Designing a nanobody against acyl carrier protein

The target is acyl carrier protein from Betaproteobacteria: MTYEQFIEQIRNFIATRAKVQPQVIQADTPLIDSGYVDSLLLTELILFVEDLLGCNIDIDDFRISKFETIESIYQNYGHR

The starting nanobody, numbered sequentially along its chain: DVQLVESGGGVVQPGGSLRLSCVASGYTVRENLHGWYRQAPGKEREKVAHILYGGETNYADSAKGRFTISRDESKNTVYLQMNSLRPEDTAAYYCRAWIVDIIRSYWGQGTLVTVSS

This is the structural model for those sequences.
Amino acid sequence: MTYEQFIEQIRNFIATRAKVQPQVIQADTPLIDSGYVDSLLLTELILFVEDLLGCNIDIDDFRISKFETIESIYQNYGHR
Amino acid sequence: DVQLVESGGGVVQPGGSLRLSCVASGYTVRENLHGWYRQAPGKEREKVAHILYGGETNYADSAKGRFTISRDESKNTVYLQMNSLRPEDTAAYYCRAWIVDIIRSYWGQGTLVTVSS
């Protein structure tokens, strides 16, 4: 999957569940710090990314930082 | 404390059906996320299905159309209905819970499914 396809998939997933317009979610938007992504949405996003990339994500405190932005998710998991 | 106890595994013939159960304690199934994973001998553990907070489900390609994940909040239990079983489905099956408040996951002990003619 291309970088652009990945960004769009994650953007739409977040925007739908956070009930915001997709354009407020950019590749460099700090997802947790902005308030768009709470613990529930983060957990659902982890499961969505696992399916999208076919990987197994084992989340702990320092692995949560890999979900800081959509860009960071792609950089850490997108080349699988 | 969080516990997940799987049951319902066994030996079935190809084309058969099984329903796996995962009884949860220490948390509420309704408010958290769940998945079923499997591990065949010599292979890596793979996700089979998950169910999200609002009830949205997702399936691995190998499971689509044959397996159904569901939950019964009154029994604090998650299910995997497996239909049209194939020898390739032979594996240990594991329930996983994601506890949203603390962003952690927990695993059950596993239940063995053998599909053999």

Every structure and outcome here is a computed prediction, and none rests on a binding measurement.

What happens when the binder takes N to G at position 58 and V to L at position 100?

Result: The mutant is predicted to bind more weakly than the starting design, which remains the incumbent. In that design, N58 in CDR2 grazes target D51, and V100 in CDR3 rests on target S39, L40 and T43. Glycine may loosen the backbone and leucine may crowd the helix, but the mutant has no reliable pose to show either.

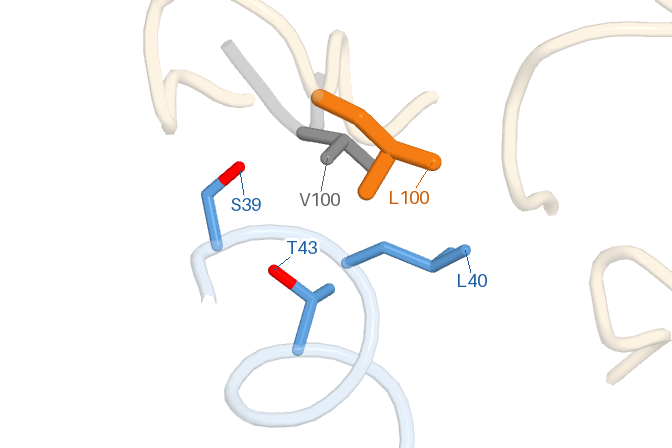
V to L at position 100 near target S39, L40 and T43, with the old side chain gray, the new one orange and target residues blue. These views use one predicted model apiece and draw its polar contacts as dashes; some don't hold up in repeat predictions, and the text doesn't count them.

What about L to I at position 33 with L to V at position 52?

Result: This pair is computed to be unfavorable, so the incumbent stays. L33 in CDR1 lies against target T43, E44 and L47, and L52 in CDR2 against target E44. Both replacements branch closer to the backbone and may fit the helix less well, though the mutant's placement is too uncertain to tell.

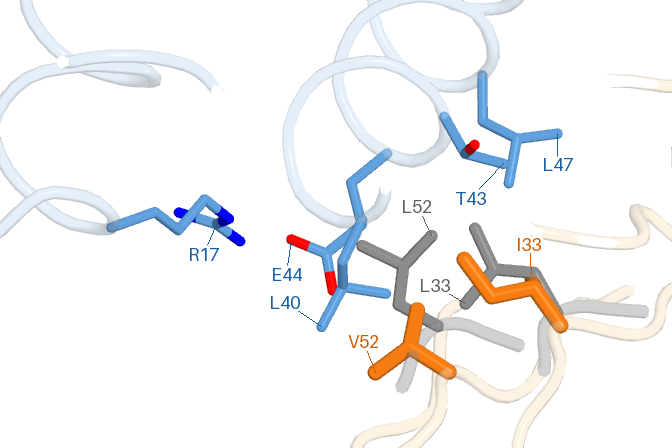
L to I at position 33 and L to V at position 52, with target R17, L40, T43, E44 and L47.

How does CDR3 respond to W to V at position 98 and R to Y at position 104?

Result: The mutant is predicted to bind much more tightly and becomes the incumbent. W98 covered target T43, I46 and L47, whereas V98 meets T43, L47 and I59. R104 had no lasting contact, but Y104 lies against target D60. Binder N58 also gains a hydrogen bond to target D51, and binder I103 replaces V100 on target T43. A smaller side chain at 98 may let the loop settle closer, although the two mutations share the credit.

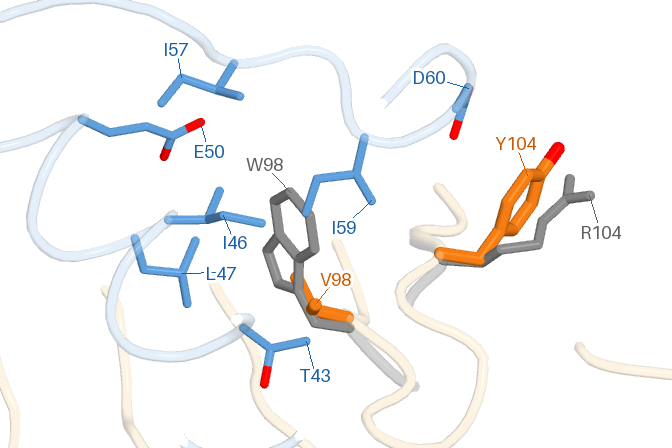
W to V at position 98 and R to Y at position 104, with target T43, I46, L47, I59 and D60.

What follows from R to V at position 96 and I to R at position 99?

Result: These CDR3 mutations are computed to be strongly unfavorable and are dropped. R96 forms a salt bridge with target E50 and a hydrogen bond to the backbone of target I57, and valine can make neither. I99 only brushed target T43, and R99 finds no stable partner. Binder L52 and V98 also lose target L47. Losing the positive charge beside E50 is a plausible cause.

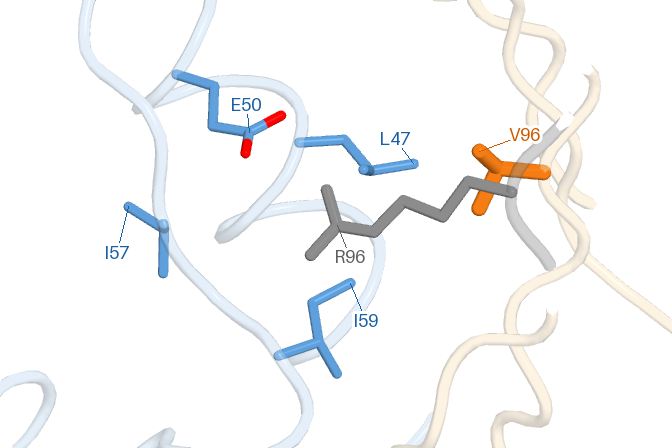
R to V at position 96, with target L47, E50, I57 and I59.

How does the binder fare with Y to S at position 53 and Y to R at position 104?

Result: It is predicted to bind more weakly, and the incumbent holds. Y53 in CDR2 rests on target L40, and its backbone hydrogen-bonds to target E44, while S53 scarcely reaches either. R104 gives up the tyrosine's contact with target D60 and only skims I59. Serine may offer too little nonpolar surface to cover L40.

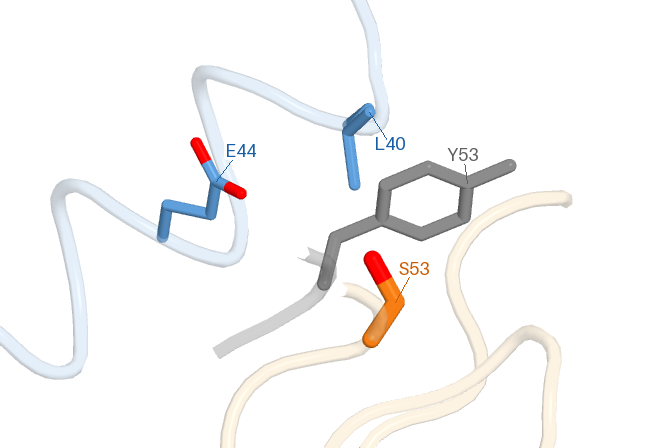
Y to S at position 53, with target L40 and E44.

What is the effect of L to T at position 52 and N to K at position 58?

Result: The mutant is predicted to bind far more weakly and is set aside. L52 sits against target E44 and L47, but the shorter, more polar T52 only grazes E44. K58 loses the asparagine's hydrogen bond to target D51 and forms no salt bridge in its place. Opposite charges evidently need suitable geometry as well as proximity.

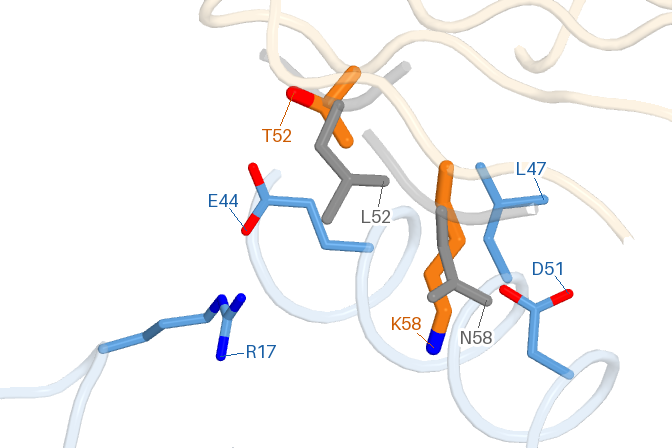
L to T at position 52 and N to K at position 58, with target R17, E44, L47 and D51.

What comes of V to K at position 98 with Y to F at position 104?

Result: The combination is computed to be very unfavorable and is not kept. No dependable pose emerges. Lysine would put a charge where V98 meets target T43, L47 and I59, a largely nonpolar patch. That seems more disruptive than removing the hydroxyl of Y104 near target D60, but the effects are not separated.

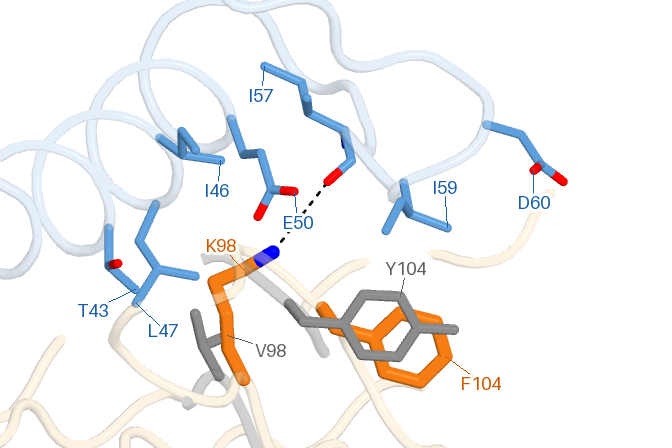
V to K at position 98 and Y to F at position 104, with target T43, L47, I59 and D60.

What do H to N at position 50 and Y to K at position 53 do in CDR2?

Result: The mutant is predicted to bind much more weakly, leaving the incumbent in place. H50 lies on target L47 and hydrogen-bonds to target D51, and the smaller N50 hardly reaches them. K53 still meets target L40 but loses the backbone hydrogen bond to E44. Binder framework residue K47 loses its salt bridge to target E50, suggesting that the disturbance spreads beyond the loop.

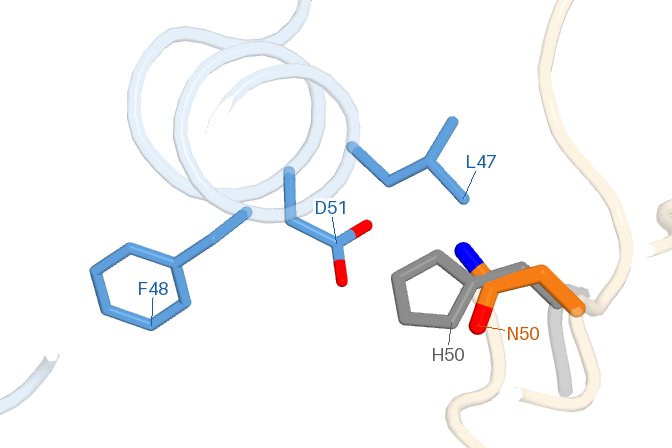
H to N at position 50, with target L47, F48 and D51.

Where do Y to V at position 53 and N to S at position 58 lead?

Result: The pair is computed to be roughly neutral, and the incumbent is retained. V53 keeps the contact with target L40, and S58 keeps a hydrogen bond to target D51. Binder H50 loses its own bond to D51, while binder Y37 gains contact with target N56. Each smaller residue seems able to do its predecessor's main job.

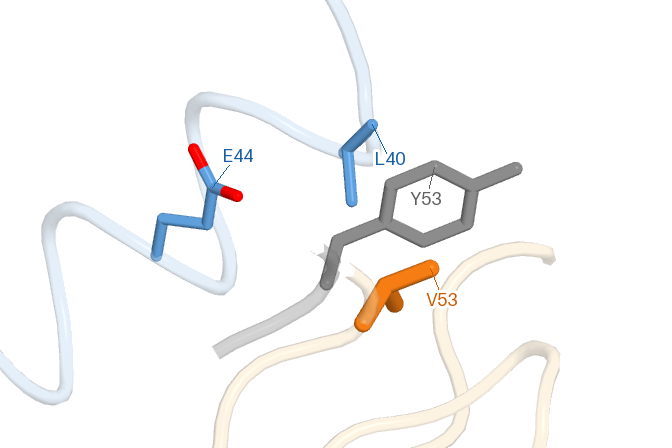
Y to V at position 53, with target L40 and E44.

What about N to R at position 58 together with R to W at position 96?

Result: This mutant is predicted to bind far more weakly and is discarded. It cannot be placed with confidence. The mutations replace N58, which bonds to target D51, and R96, which pairs with target E50. Tryptophan offers that carboxylate bulk without a countercharge, which may be part of the problem.

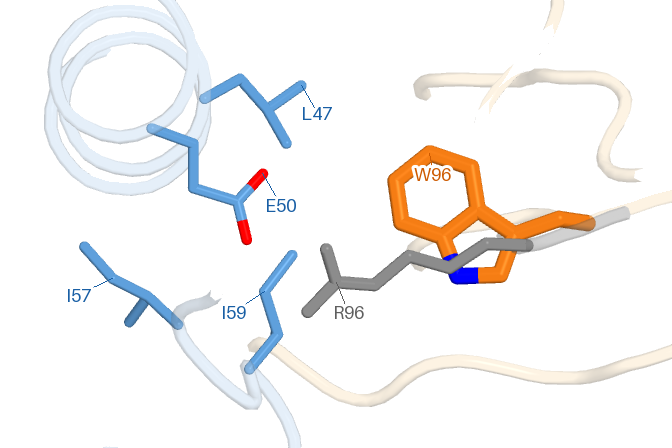
R to W at position 96, with target L47, E50, I57 and I59.

How do L to K at position 52 and I to L at position 99 affect the complex?

Result: They are computed to be strongly unfavorable, so neither is adopted. The modelled pose is unreliable. I99 made only slight contact with target T43, so suspicion falls more on replacing L52, which covers target E44 and L47. Lysine might pair with E44, but would also bring charge near the hydrophobic L47 and the positive R17 of the target.

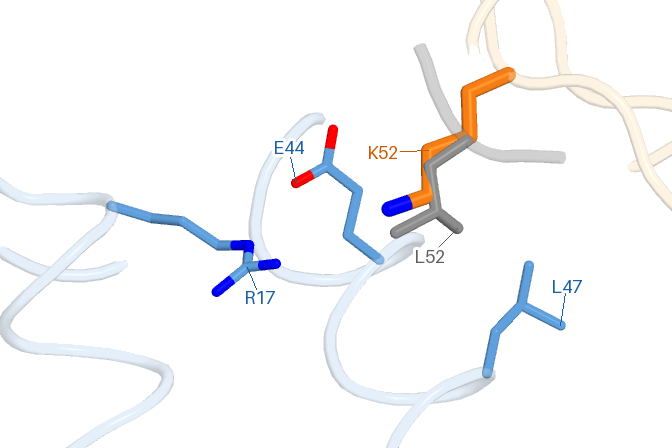
L to K at position 52, with target R17, E44 and L47.

What happens with Y to M at position 53 and S to H at position 105?

Result: Binding is predicted to be much weaker, and the incumbent is unchanged. Y53 normally covers target L40, and S105 in CDR3 touches target I59. The mutant yields no trustworthy pose, so its contacts cannot explain the loss.

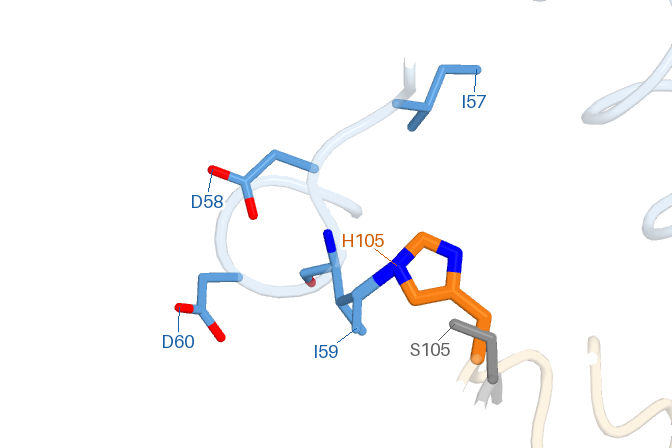
S to H at position 105, with target I57, D58, I59 and D60.

And L to F at position 52 with S to W at position 105?

Result: The mutant is predicted to bind more tightly and takes over as the incumbent. F52 adds target F13 and R17 to the leucine's contacts with E44 and L47. Where S105 touched only target I59, W105 spreads across I46, I57, I59 and F62 and hydrogen-bonds to the I57 backbone. Its broad indole ring seems well suited to this hydrophobic patch. Binder Y37, R45 and K47 each lose a hydrogen bond, yet the pair comes out ahead.

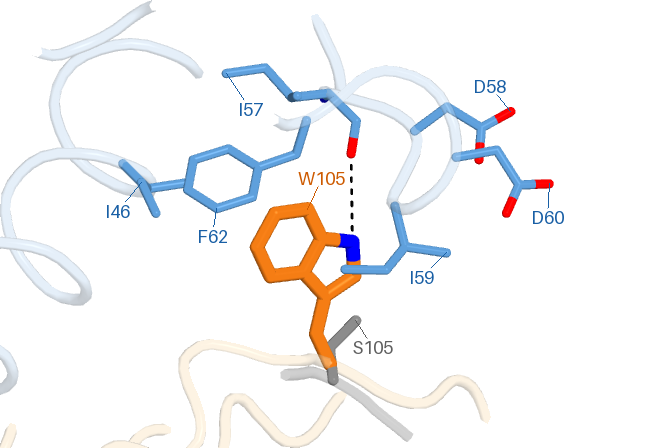
S to W at position 105, with target I46, I57, I59 and F62.

What results from L to V at position 33 and W to S at position 105?

Result: The change is computed to be very unfavorable, and the incumbent stands. No credible pose is found. Valine shortens the side chain lying on target T43, E44 and L47, and serine cannot span target I46, I57, I59 and F62. Weakening both patches at once probably costs too much packing.

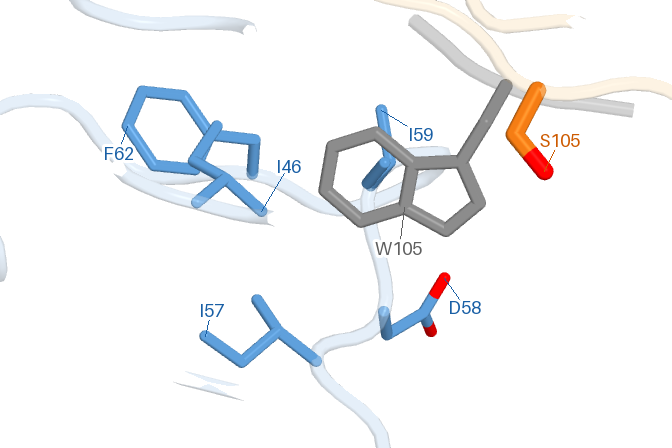
W to S at position 105, with target I46, I57, I59 and F62.

What is the outcome of R to K at position 96 and Y to R at position 104?

Result: The mutant is predicted to bind about as tightly as the incumbent, which stays. K96 preserves the salt bridge to target E50, and R104 lies on target I59 as Y104 does in the incumbent. Position 96 appears to need a positive charge more than arginine itself, and position 104 seems tolerant in this setting.

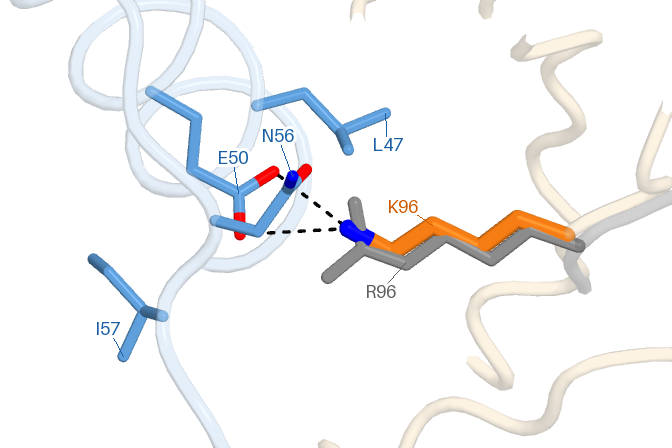
R to K at position 96, with target L47, E50, N56 and I57.

How does L to I at position 33 combine with W to S at position 105?

Result: The mutant is predicted to bind much more weakly and is not carried forward. Its placement is again uncertain. Serine removes the ring covering target I46, I57, I59 and F62, while isoleucine reshapes the side chain facing target T43, E44 and L47. Earlier incumbents held a pose with S105, whereas every mutant lacking L33 has lost it, so the leucine's shape may matter too.

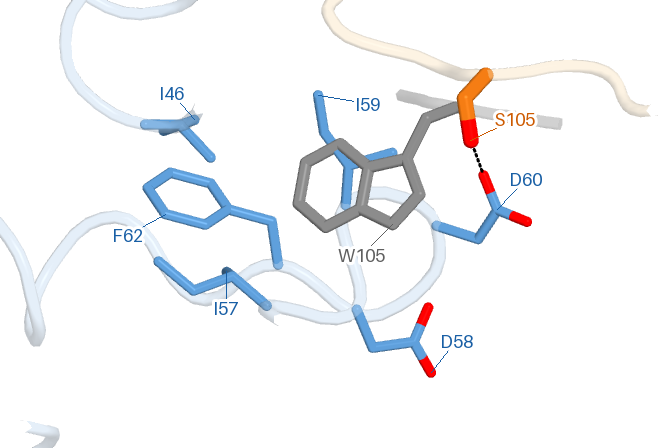
W to S at position 105, with target I46, I57, D58, I59 and F62.

What do F to L at position 52 and Y to V at position 53 bring?

Result: The pair is computed to be favorable and becomes the incumbent. L52 retains target E44 but gives up the phenylalanine's contacts with F13, R17 and L47, and V53 rests on target L40 as the tyrosine did. Contacts shrink, so they do not explain the gain. Since F52 proves dispensable, W105 is the likelier source of the earlier improvement.

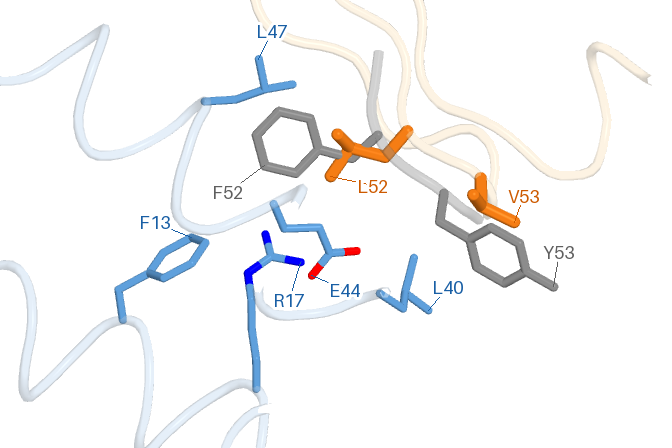
F to L at position 52 and Y to V at position 53, with target F13, R17, L40, E44 and L47.

This is the best design overall, with a confidently modelled interface, and it is predicted to bind much more tightly than the start. It carries Y to V at position 53, W to V at position 98, R to Y at position 104 and S to W at position 105.

Its sequence is: DVQLVESGGGVVQPGGSLRLSCVASGYTVRENLHGWYRQAPGKEREKVAHILVGGETNYADSAKGRFTISRDESKNTVYLQMNSLRPEDTAAYYCRAVIVDIIYWYWGQGTLVTVSS

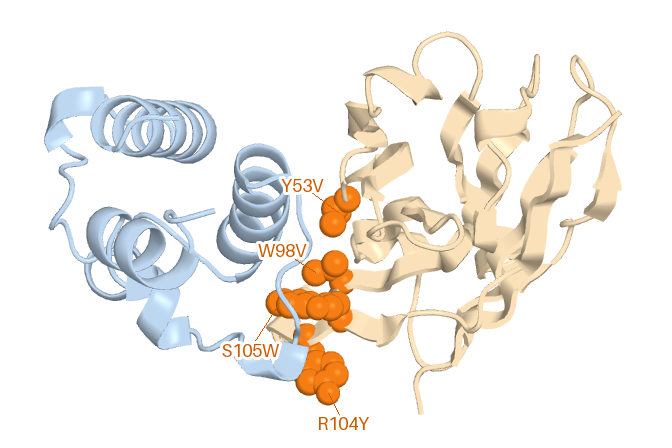
The final complex, with the target pale blue, the binder pale orange and the side chains that differ from the start as orange spheres.

What does this target want from a binder?

The predictions favor nonpolar cover for the target helix running from S39 to L47: leucine at binder positions 33 and 52, valine at 53, 98 and 100, and the H50 ring against target L47. They favor tryptophan at binder position 105, over target I46, I57, I59 and F62, with tyrosine or arginine beside it at 104. Around this packing, they favor a positive residue at binder position 96 for target E50, with binder K47 pairing with target D51 and binder E56 with target R17.

They disfavor mutants that remove the charge at binder position 96, replace L33 or H50, put lysine at 52 or 98, put long basic side chains at 58, or shrink W105. Because all mutations came in pairs, these preferences for single positions remain inferences.